# Editing a minibinder against ribosome-binding factor A

The target is ribosome-binding factor A from an unclassified Candidatus Omnitrophota bacterium: MGRIDRVNQEVKKEVSRVIFQELSDPRLSLVTITSVDVSRDLRNAKIKFSVLGEEKQIQAAQNALNSARGLIRKFVGKNVRMRYTPEINFEYDQSLASSARIDQTLQEIDDERQEDHSGNKEE

The starting design is a 92-residue minibinder: SKEKEERIRALITRIANTIDSVYANLDKLAALGDGQEEERDFTRFLIELQLGKIEELMAELKSLVDQVGDPKFRRQFNILEAKVKDQKERLQ

In silico complex, binder last:
């Protein structure tokens, strides 16, 4: 693994960590970081993400990531050893298909509730 | 209270969605082969982050479900708990 490839992986891990551990924005709960491409001069990072959901969830995630860009960059600069902390740009990863697992757990919970409903329903 | 019940529902939704993401990542992890060790490492790292967050949210959910005492929420909590246990076992 080359030097820039290791930087890419370290940034990918740190951005993912920040999203799950440091940010509480619900629009990001289904976001996954899929790739990081840090320029050789370390001034720019293109970060691709995927989202479980439809266009509305994708746009909401894009907006949330853009709003958090400064905070995410701060954590990257603090926790990833680089000569320069790159400017961070988030881009939706159009190469990924939706997961077949979307809403499966919520549907299971709803089905359990429907089975209980057969005996009594309250409003 | 009404406020506690609203928080319970929000937690259940967030935990359930994260559980679905973990299952997708477990499926991905199982499908990755020997020549893809870097992607396997990141996928495992991501699953561990997600499970850590689920554990945190499950603890808050448990506290609220205990306080409200509604058997419906208890059953929903038990479903989520079983899935988390299954996911941890698959990760080993």
């Amino acid at each position: 693994m080359g030097r820039i490839d290791r930087v890419n992986q370290e940034v990918k891990k740190e951005v993912s960590r920040v999203i799950f551990q440091e940010l509480s924005d619900p629009r990001l709960s289904l976001v996954t970081i899929t790739s990081v491409d840090v320029s050789r001069d370390l001034r720019n990072a293109k970060i691709k993400f995927s989202v479980l959901g439809e266009e509305k969830q994708i746009q909401a995630a894009q907006n949330a990531l853009n709003s958090a860009r400064g905070l995410i960059r701060k954590f990257v600069g603090k926790n990833v050893r680089m000569r320069y902390t790159p400017e961070i740009n988030f881009e939706y990863d159009q190469s990924l298909a939706s997961s077949a697992r979307i809403d499966q757990t919520l549907q299971e919970i709803d089905d359990e509730r429907q089975e209980d409903h057969s005996g009594n329903k309250e409003e | 209270s009404k406020e506690k019940e609203e928080r319970i529902r929000a937690l259940i939704t967030r935990i359930a969605n994260t559980i679905d993401s973990v299952y997708a990542n477990l499926d991905k992890l199982a499908a990755l082969g020997d020549g893809q060790e870097e992607e396997r490492d990141f996928t495992r790292f991501l699953i561990e982050l997600q499970l850590g967050k689920i554990e945190e949210l499950m603890a808050e959910l448990k506290s609220l479900v205990d306080q409200v005492g509604d058997p419906k929420f208890r059953r929903q909590f038990n479903i989520l708990e079983a899935k988390v246990k299954d996911q941890k076992e698959r990760l080993q």

Binder helix 2 lies along a target helix bearing K12, K13, S16, R17, F20 and Q21. Binder helices 1 and 3 meet another helical stretch, from target Q104 to E112, and helix 1 also reaches target loop residues L30 and R101. All structures and outcomes here come from computation rather than measurement.

## 1. F45Q

Binder F45, in helix 2, rests against target K13. Would F45Q be considered an affinity-maturing edit?

No, it is predicted to erode affinity severely, and it is dropped. The candidate cannot be placed reliably on the target. The aromatic ring probably covers the lysine's hydrocarbon stem in a way polar glutamine cannot.

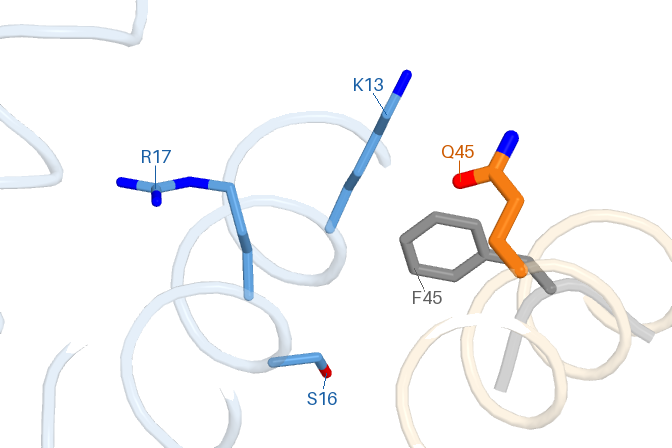
F45Q beside target K13, S16 and R17, with the old side chain gray, the new one orange and target residues blue. Only one of the repeated predictions is pictured each time, with dashes for its possible hydrogen bonds; only those that persist from model to model count as bonds in the text.

## 2. A24D

Binder A24, in helix 1, only grazes target S99 and R101. Weaker or stronger: the binder with A24D?

Much weaker, by prediction, so alanine stays. No convincing binding arrangement emerges. Despite the nearby arginine, there may be too little room or water for a carboxylate.

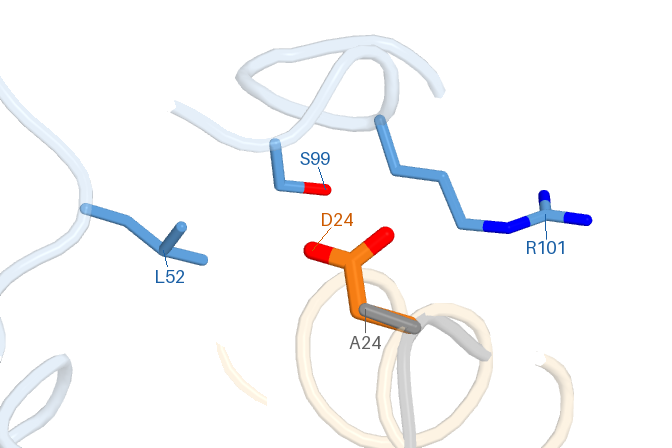
A24D laid onto the earlier design's pose, with target L52, S99 and R101.

## 3. L49R

Binder L49, in helix 2, sits against target S16, R17 and Q21. Is L49R likely to hurt the interaction?

Yes, it is predicted to hurt badly, and leucine is retained. The candidate's placement is uncertain, but a long cationic side chain could crowd this patch and repel target R17.

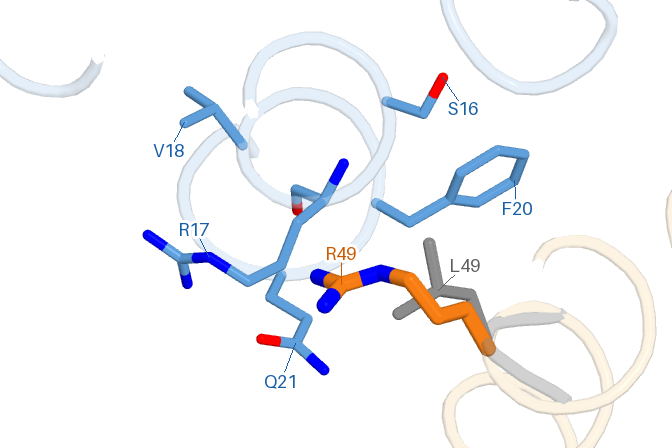
L49R laid onto the earlier design's pose, with target S16, R17, V18, F20 and Q21.

## 4. A24E

Binder A24 still lies at the fringe of target S99 and R101. How does A24E compare with the best design so far?

It is expected to underperform by a wide margin and is discarded. Again no dependable complex forms. Glutamate's longer reach brings no rescue, suggesting that this spot resists negative charge, added bulk or both.

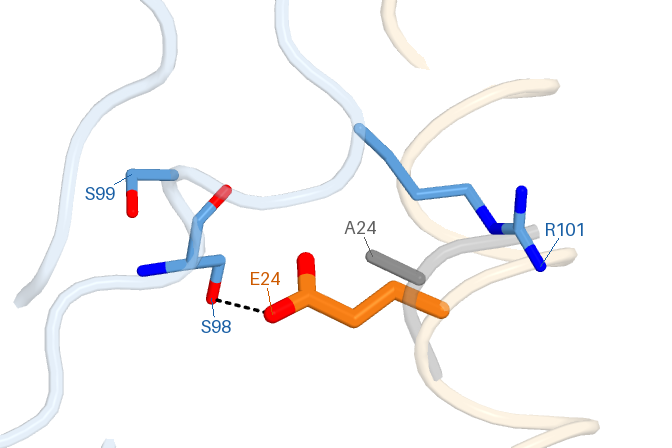
A24E near target S98, S99 and R101.

## 5. R14Y

Binder R14, in helix 1, brushes target S24 and S29. Would R14Y mature affinity?

No, computed affinity falls, and the starting design stands. Tyrosine contacts target L30 and hydrogen-bonds to T32 and the V31 backbone, but the binder sits differently. These contacts may come at the expense of a better overall fit.

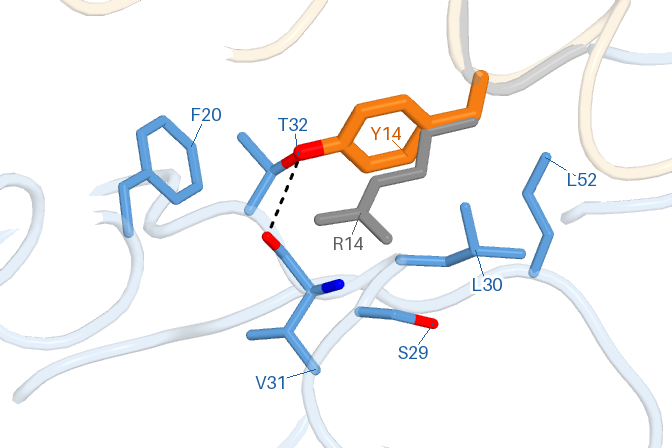
R14Y with the old binder laid onto the new pose, beside target F20, S29, L30, V31, T32 and L52.

## 6. I79K

Binder I79, in helix 3, leans on target I109 and E112. Is the binder weaker or stronger with I79K?

Stronger, as modelled, making this the best design so far. Lysine keeps the contact with target I109. Elsewhere, binder R14 engages target S24, while binder D20, Y23 and D27 let go of target R101. A hydrocarbon stem with a polar tip plausibly suits a hydrophobic spot surrounded by acidic residues.

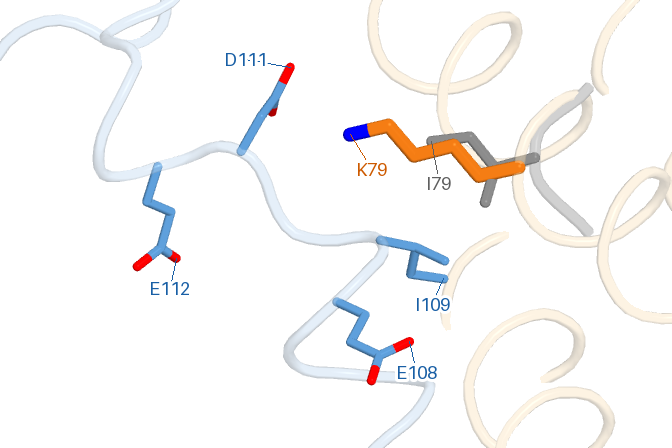
I79K among target E108, I109, D111 and E112.

## 7. K79Q

The binder's new K79 touches target I109. Is K79Q likely to harm the interaction?

No, predicted binding stays about the same, and lysine remains. Glutamine also reaches target I109, which suggests that polarity matters more here than positive charge.

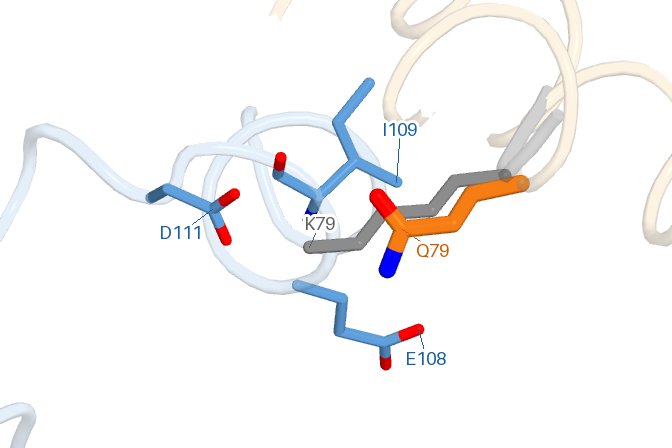
K79Q beside target E108, I109 and D111.

## 8. I19Q

Binder I19, in helix 1, lies against target T105. How does I19Q fare against the best design so far?

It is expected to roughly match it and is not adopted. Glutamine hardly meets target T105, and binder R14 loosens against target S24, but binder D20, Y23 and D27 regain target R101. The gains and losses may cancel.

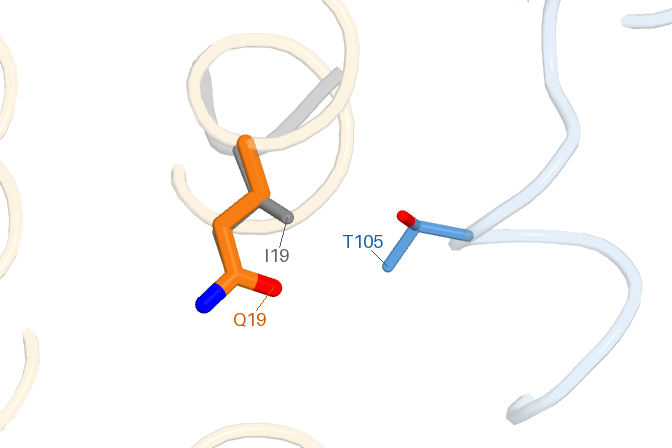
I19Q next to target T105.

## 9. D20Q

Binder D20, in helix 1, hydrogen-bonds to the backbone of target Q104 and T105 and to the T105 side chain. Would D20Q count as affinity-maturing?

No, computed affinity stays flat, so aspartate is kept. Glutamine gives up the side-chain bond but preserves the backbone bonds, adds one to target R101 and touches target L52. Hydrogen bonding at the start of this target helix seems more important than charge.

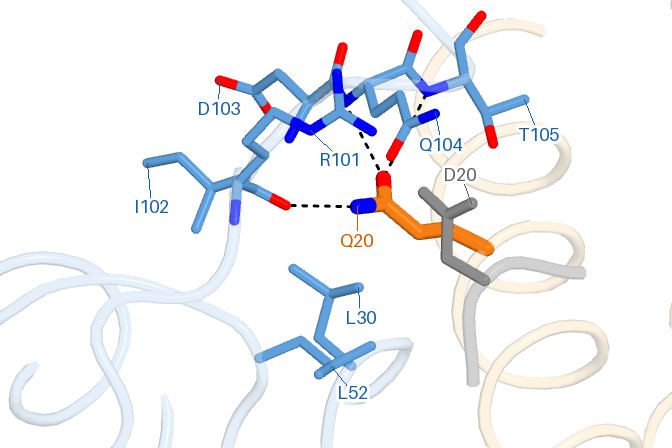
D20Q with target L30, L52 and R101 through T105.

## 10. S21V

Binder S21, in helix 1, makes only glancing contact with target S29, L30, T32 and L52. Weaker or stronger: the binder with S21V?

Stronger in the prediction, so S21V joins I79K. Valine nestles against target L30 and L52, probably burying these leucines better than a small hydroxyl-bearing residue can. Other contacts adjust: target F20, for example, now meets binder L49 instead of L46.

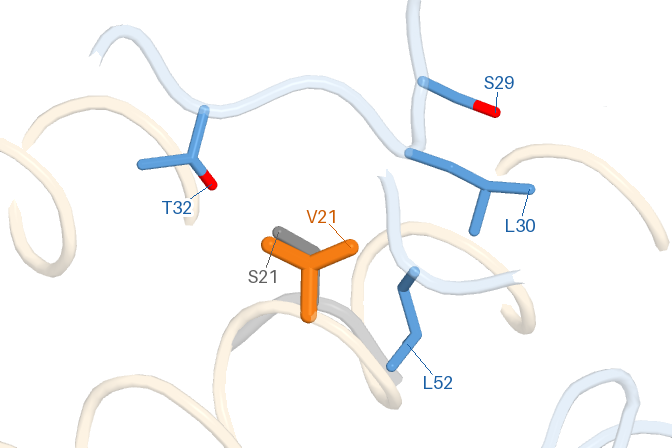
S21V facing target S29, L30, T32 and L52.

## 11. K83F

Binder K83, in helix 3, touches target T105 and forms a salt bridge with target E108. Would K83F be likely to hurt the interaction?

Yes, the predicted damage is large, and the edit is rejected. Phenylalanine finds no lasting partner, and binder A16 and I19 lose target T105. Binder K79 gains a salt bridge to target E112, apparently too little compensation. The original lysine may help hold this target helix against the binder.

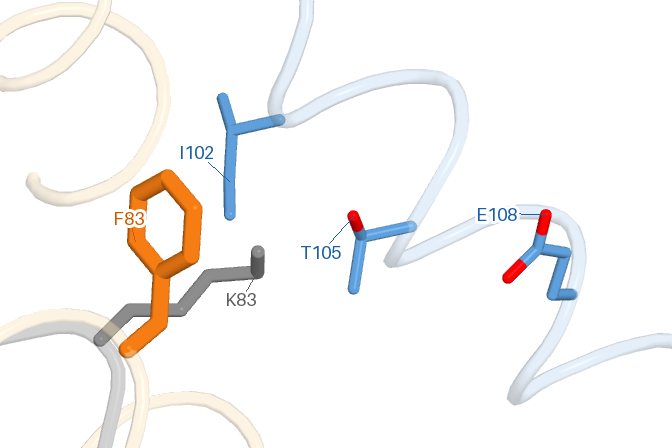
K83F near target I102, T105 and E108.

## 12. L49I

Binder L49 now spans target S16, R17, F20 and Q21. How does L49I measure up to the best design so far?

It is predicted to come out about level, and leucine stays. Isoleucine retains only target S16, and binder E39 loses a salt bridge to target K12. Given the arginine result, a moderately sized nonpolar residue may matter more than its exact contacts.

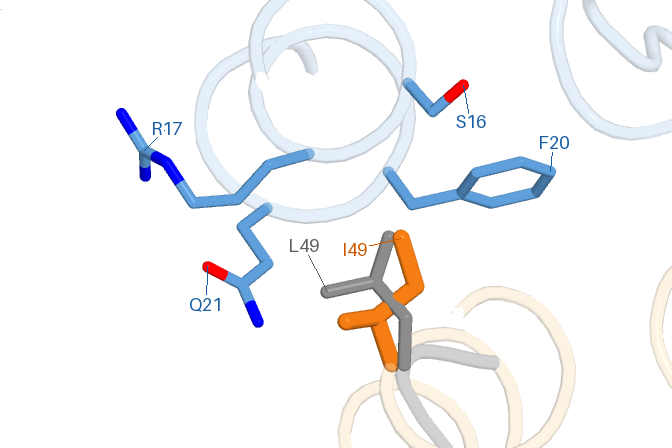
L49I beside target S16, R17, F20 and Q21.

## 13. A16N

Binder A16, in helix 1, tucks against target T105 and L106. Is A16N an affinity-maturing edit?

No, modelled affinity is essentially unchanged, and alanine remains. Asparagine has no consistent target contact, and the binder shifts, losing the I19 contact with target T105 and the D20 bonds to the target backbone. The contacts do not explain why this costs so little.

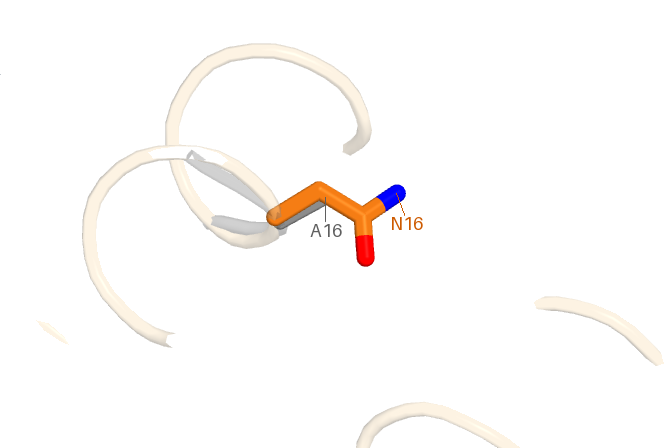
A16N with the old binder laid onto the new pose and no target residue close enough to draw.

## 14. F42M

Binder F42, in helix 2, lies across target K12 and K13. Does F42M leave the binder weaker or stronger?

Far weaker, by prediction, so phenylalanine is kept. Methionine touches the same lysines. Binder E39 loses its salt bridge to target K12, but that also happens harmlessly with L49I, so the contacts leave the drop unexplained. A broad, rigid ring may cover the lysine stems better.

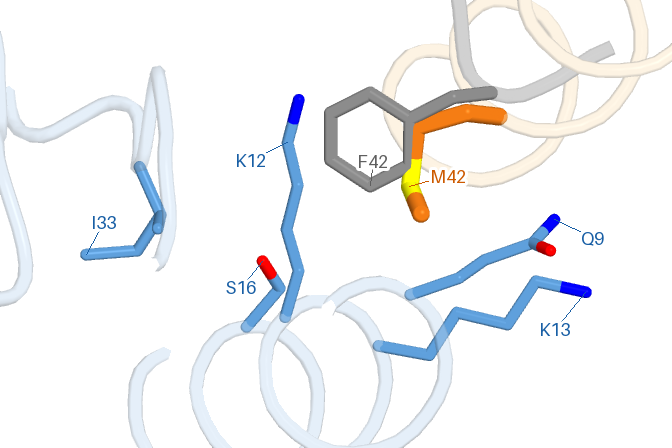
F42M with target Q9, K12, K13, S16 and I33.

## 15. R14W

Binder R14 now touches target S24 and hydrogen-bonds to the backbone of target L23. Is R14W likely to hurt the interaction?

No, it is predicted to help, and it is carried forward. Tryptophan lies along target S24, D25 and P26. Binder F42 regains target S16, and binder L46 takes target F20 back from L49 and adds target T32. The wide indole probably fits this surface well. Tyrosine, tried in the starting design, fares worse, so an aromatic ring alone seems insufficient.

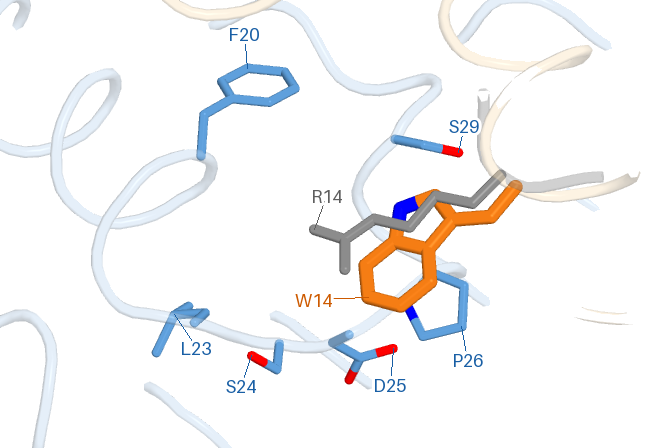
R14W beside target F20, L23, S24, D25, P26 and S29.

## 16. D20H

Binder D20 still hydrogen-bonds to target Q104 and T105. How does D20H compare with the best design so far?

It is predicted to underperform severely and is dropped. Histidine merely skims target T105 and I109, the hydrogen bonds vanish, and the binder shifts, separating its A16 from target T105. The rigid ring presumably cannot adopt the geometry available to aspartate or glutamine.

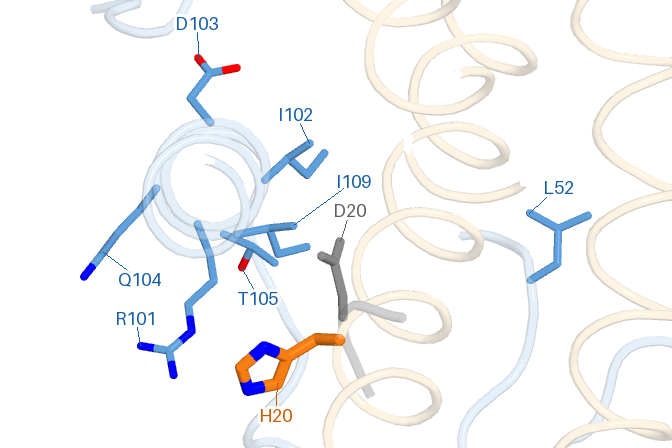
D20H with target L52, R101 through T105, and I109.

## The final design and what the target wants

The best design overall combines R14W, S21V and I79K, has a confidently modelled interface, and is predicted to be far better than the start: SKEKEERIRALITWIANTIDVVYANLDKLAALGDGQEEERDFTRFLIELQLGKIEELMAELKSLVDQVGDPKFRRQFNKLEAKVKDQKERLQ

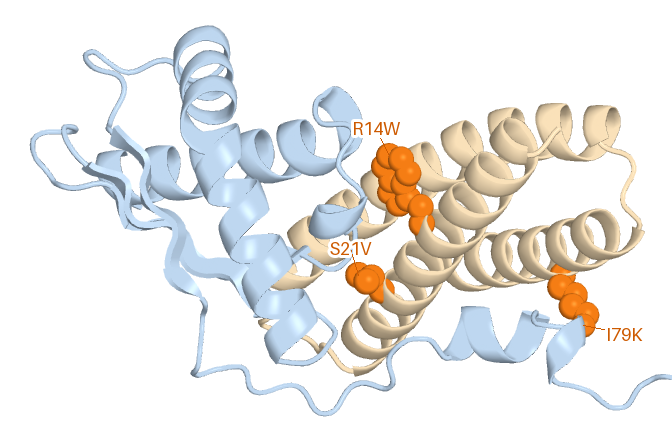
The final complex, with the target pale blue, the binder pale orange and the side chains of R14W, S21V and I79K as orange spheres.

On binder helix 2, the predictions favor phenylalanines at 42 and 45 against the target's K12 and K13 patch, with leucine or isoleucine at 49. On helix 1, they favor tryptophan at 14 for target S24 to P26, valine at 21 for target L30 and L52, and aspartate or glutamine at 20 to hydrogen-bond with target Q104 and T105. On helix 3, they favor lysine or glutamine at 79 beside target I109, and lysine at 83 opposite target E108.

Binder positions 16 and 19 tolerate the amides tried, without gain. The predictions argue against acids at 24, arginine at 49, histidine at 20, tyrosine at 14, phenylalanine at 83, and giving up the ring at 42 or 45.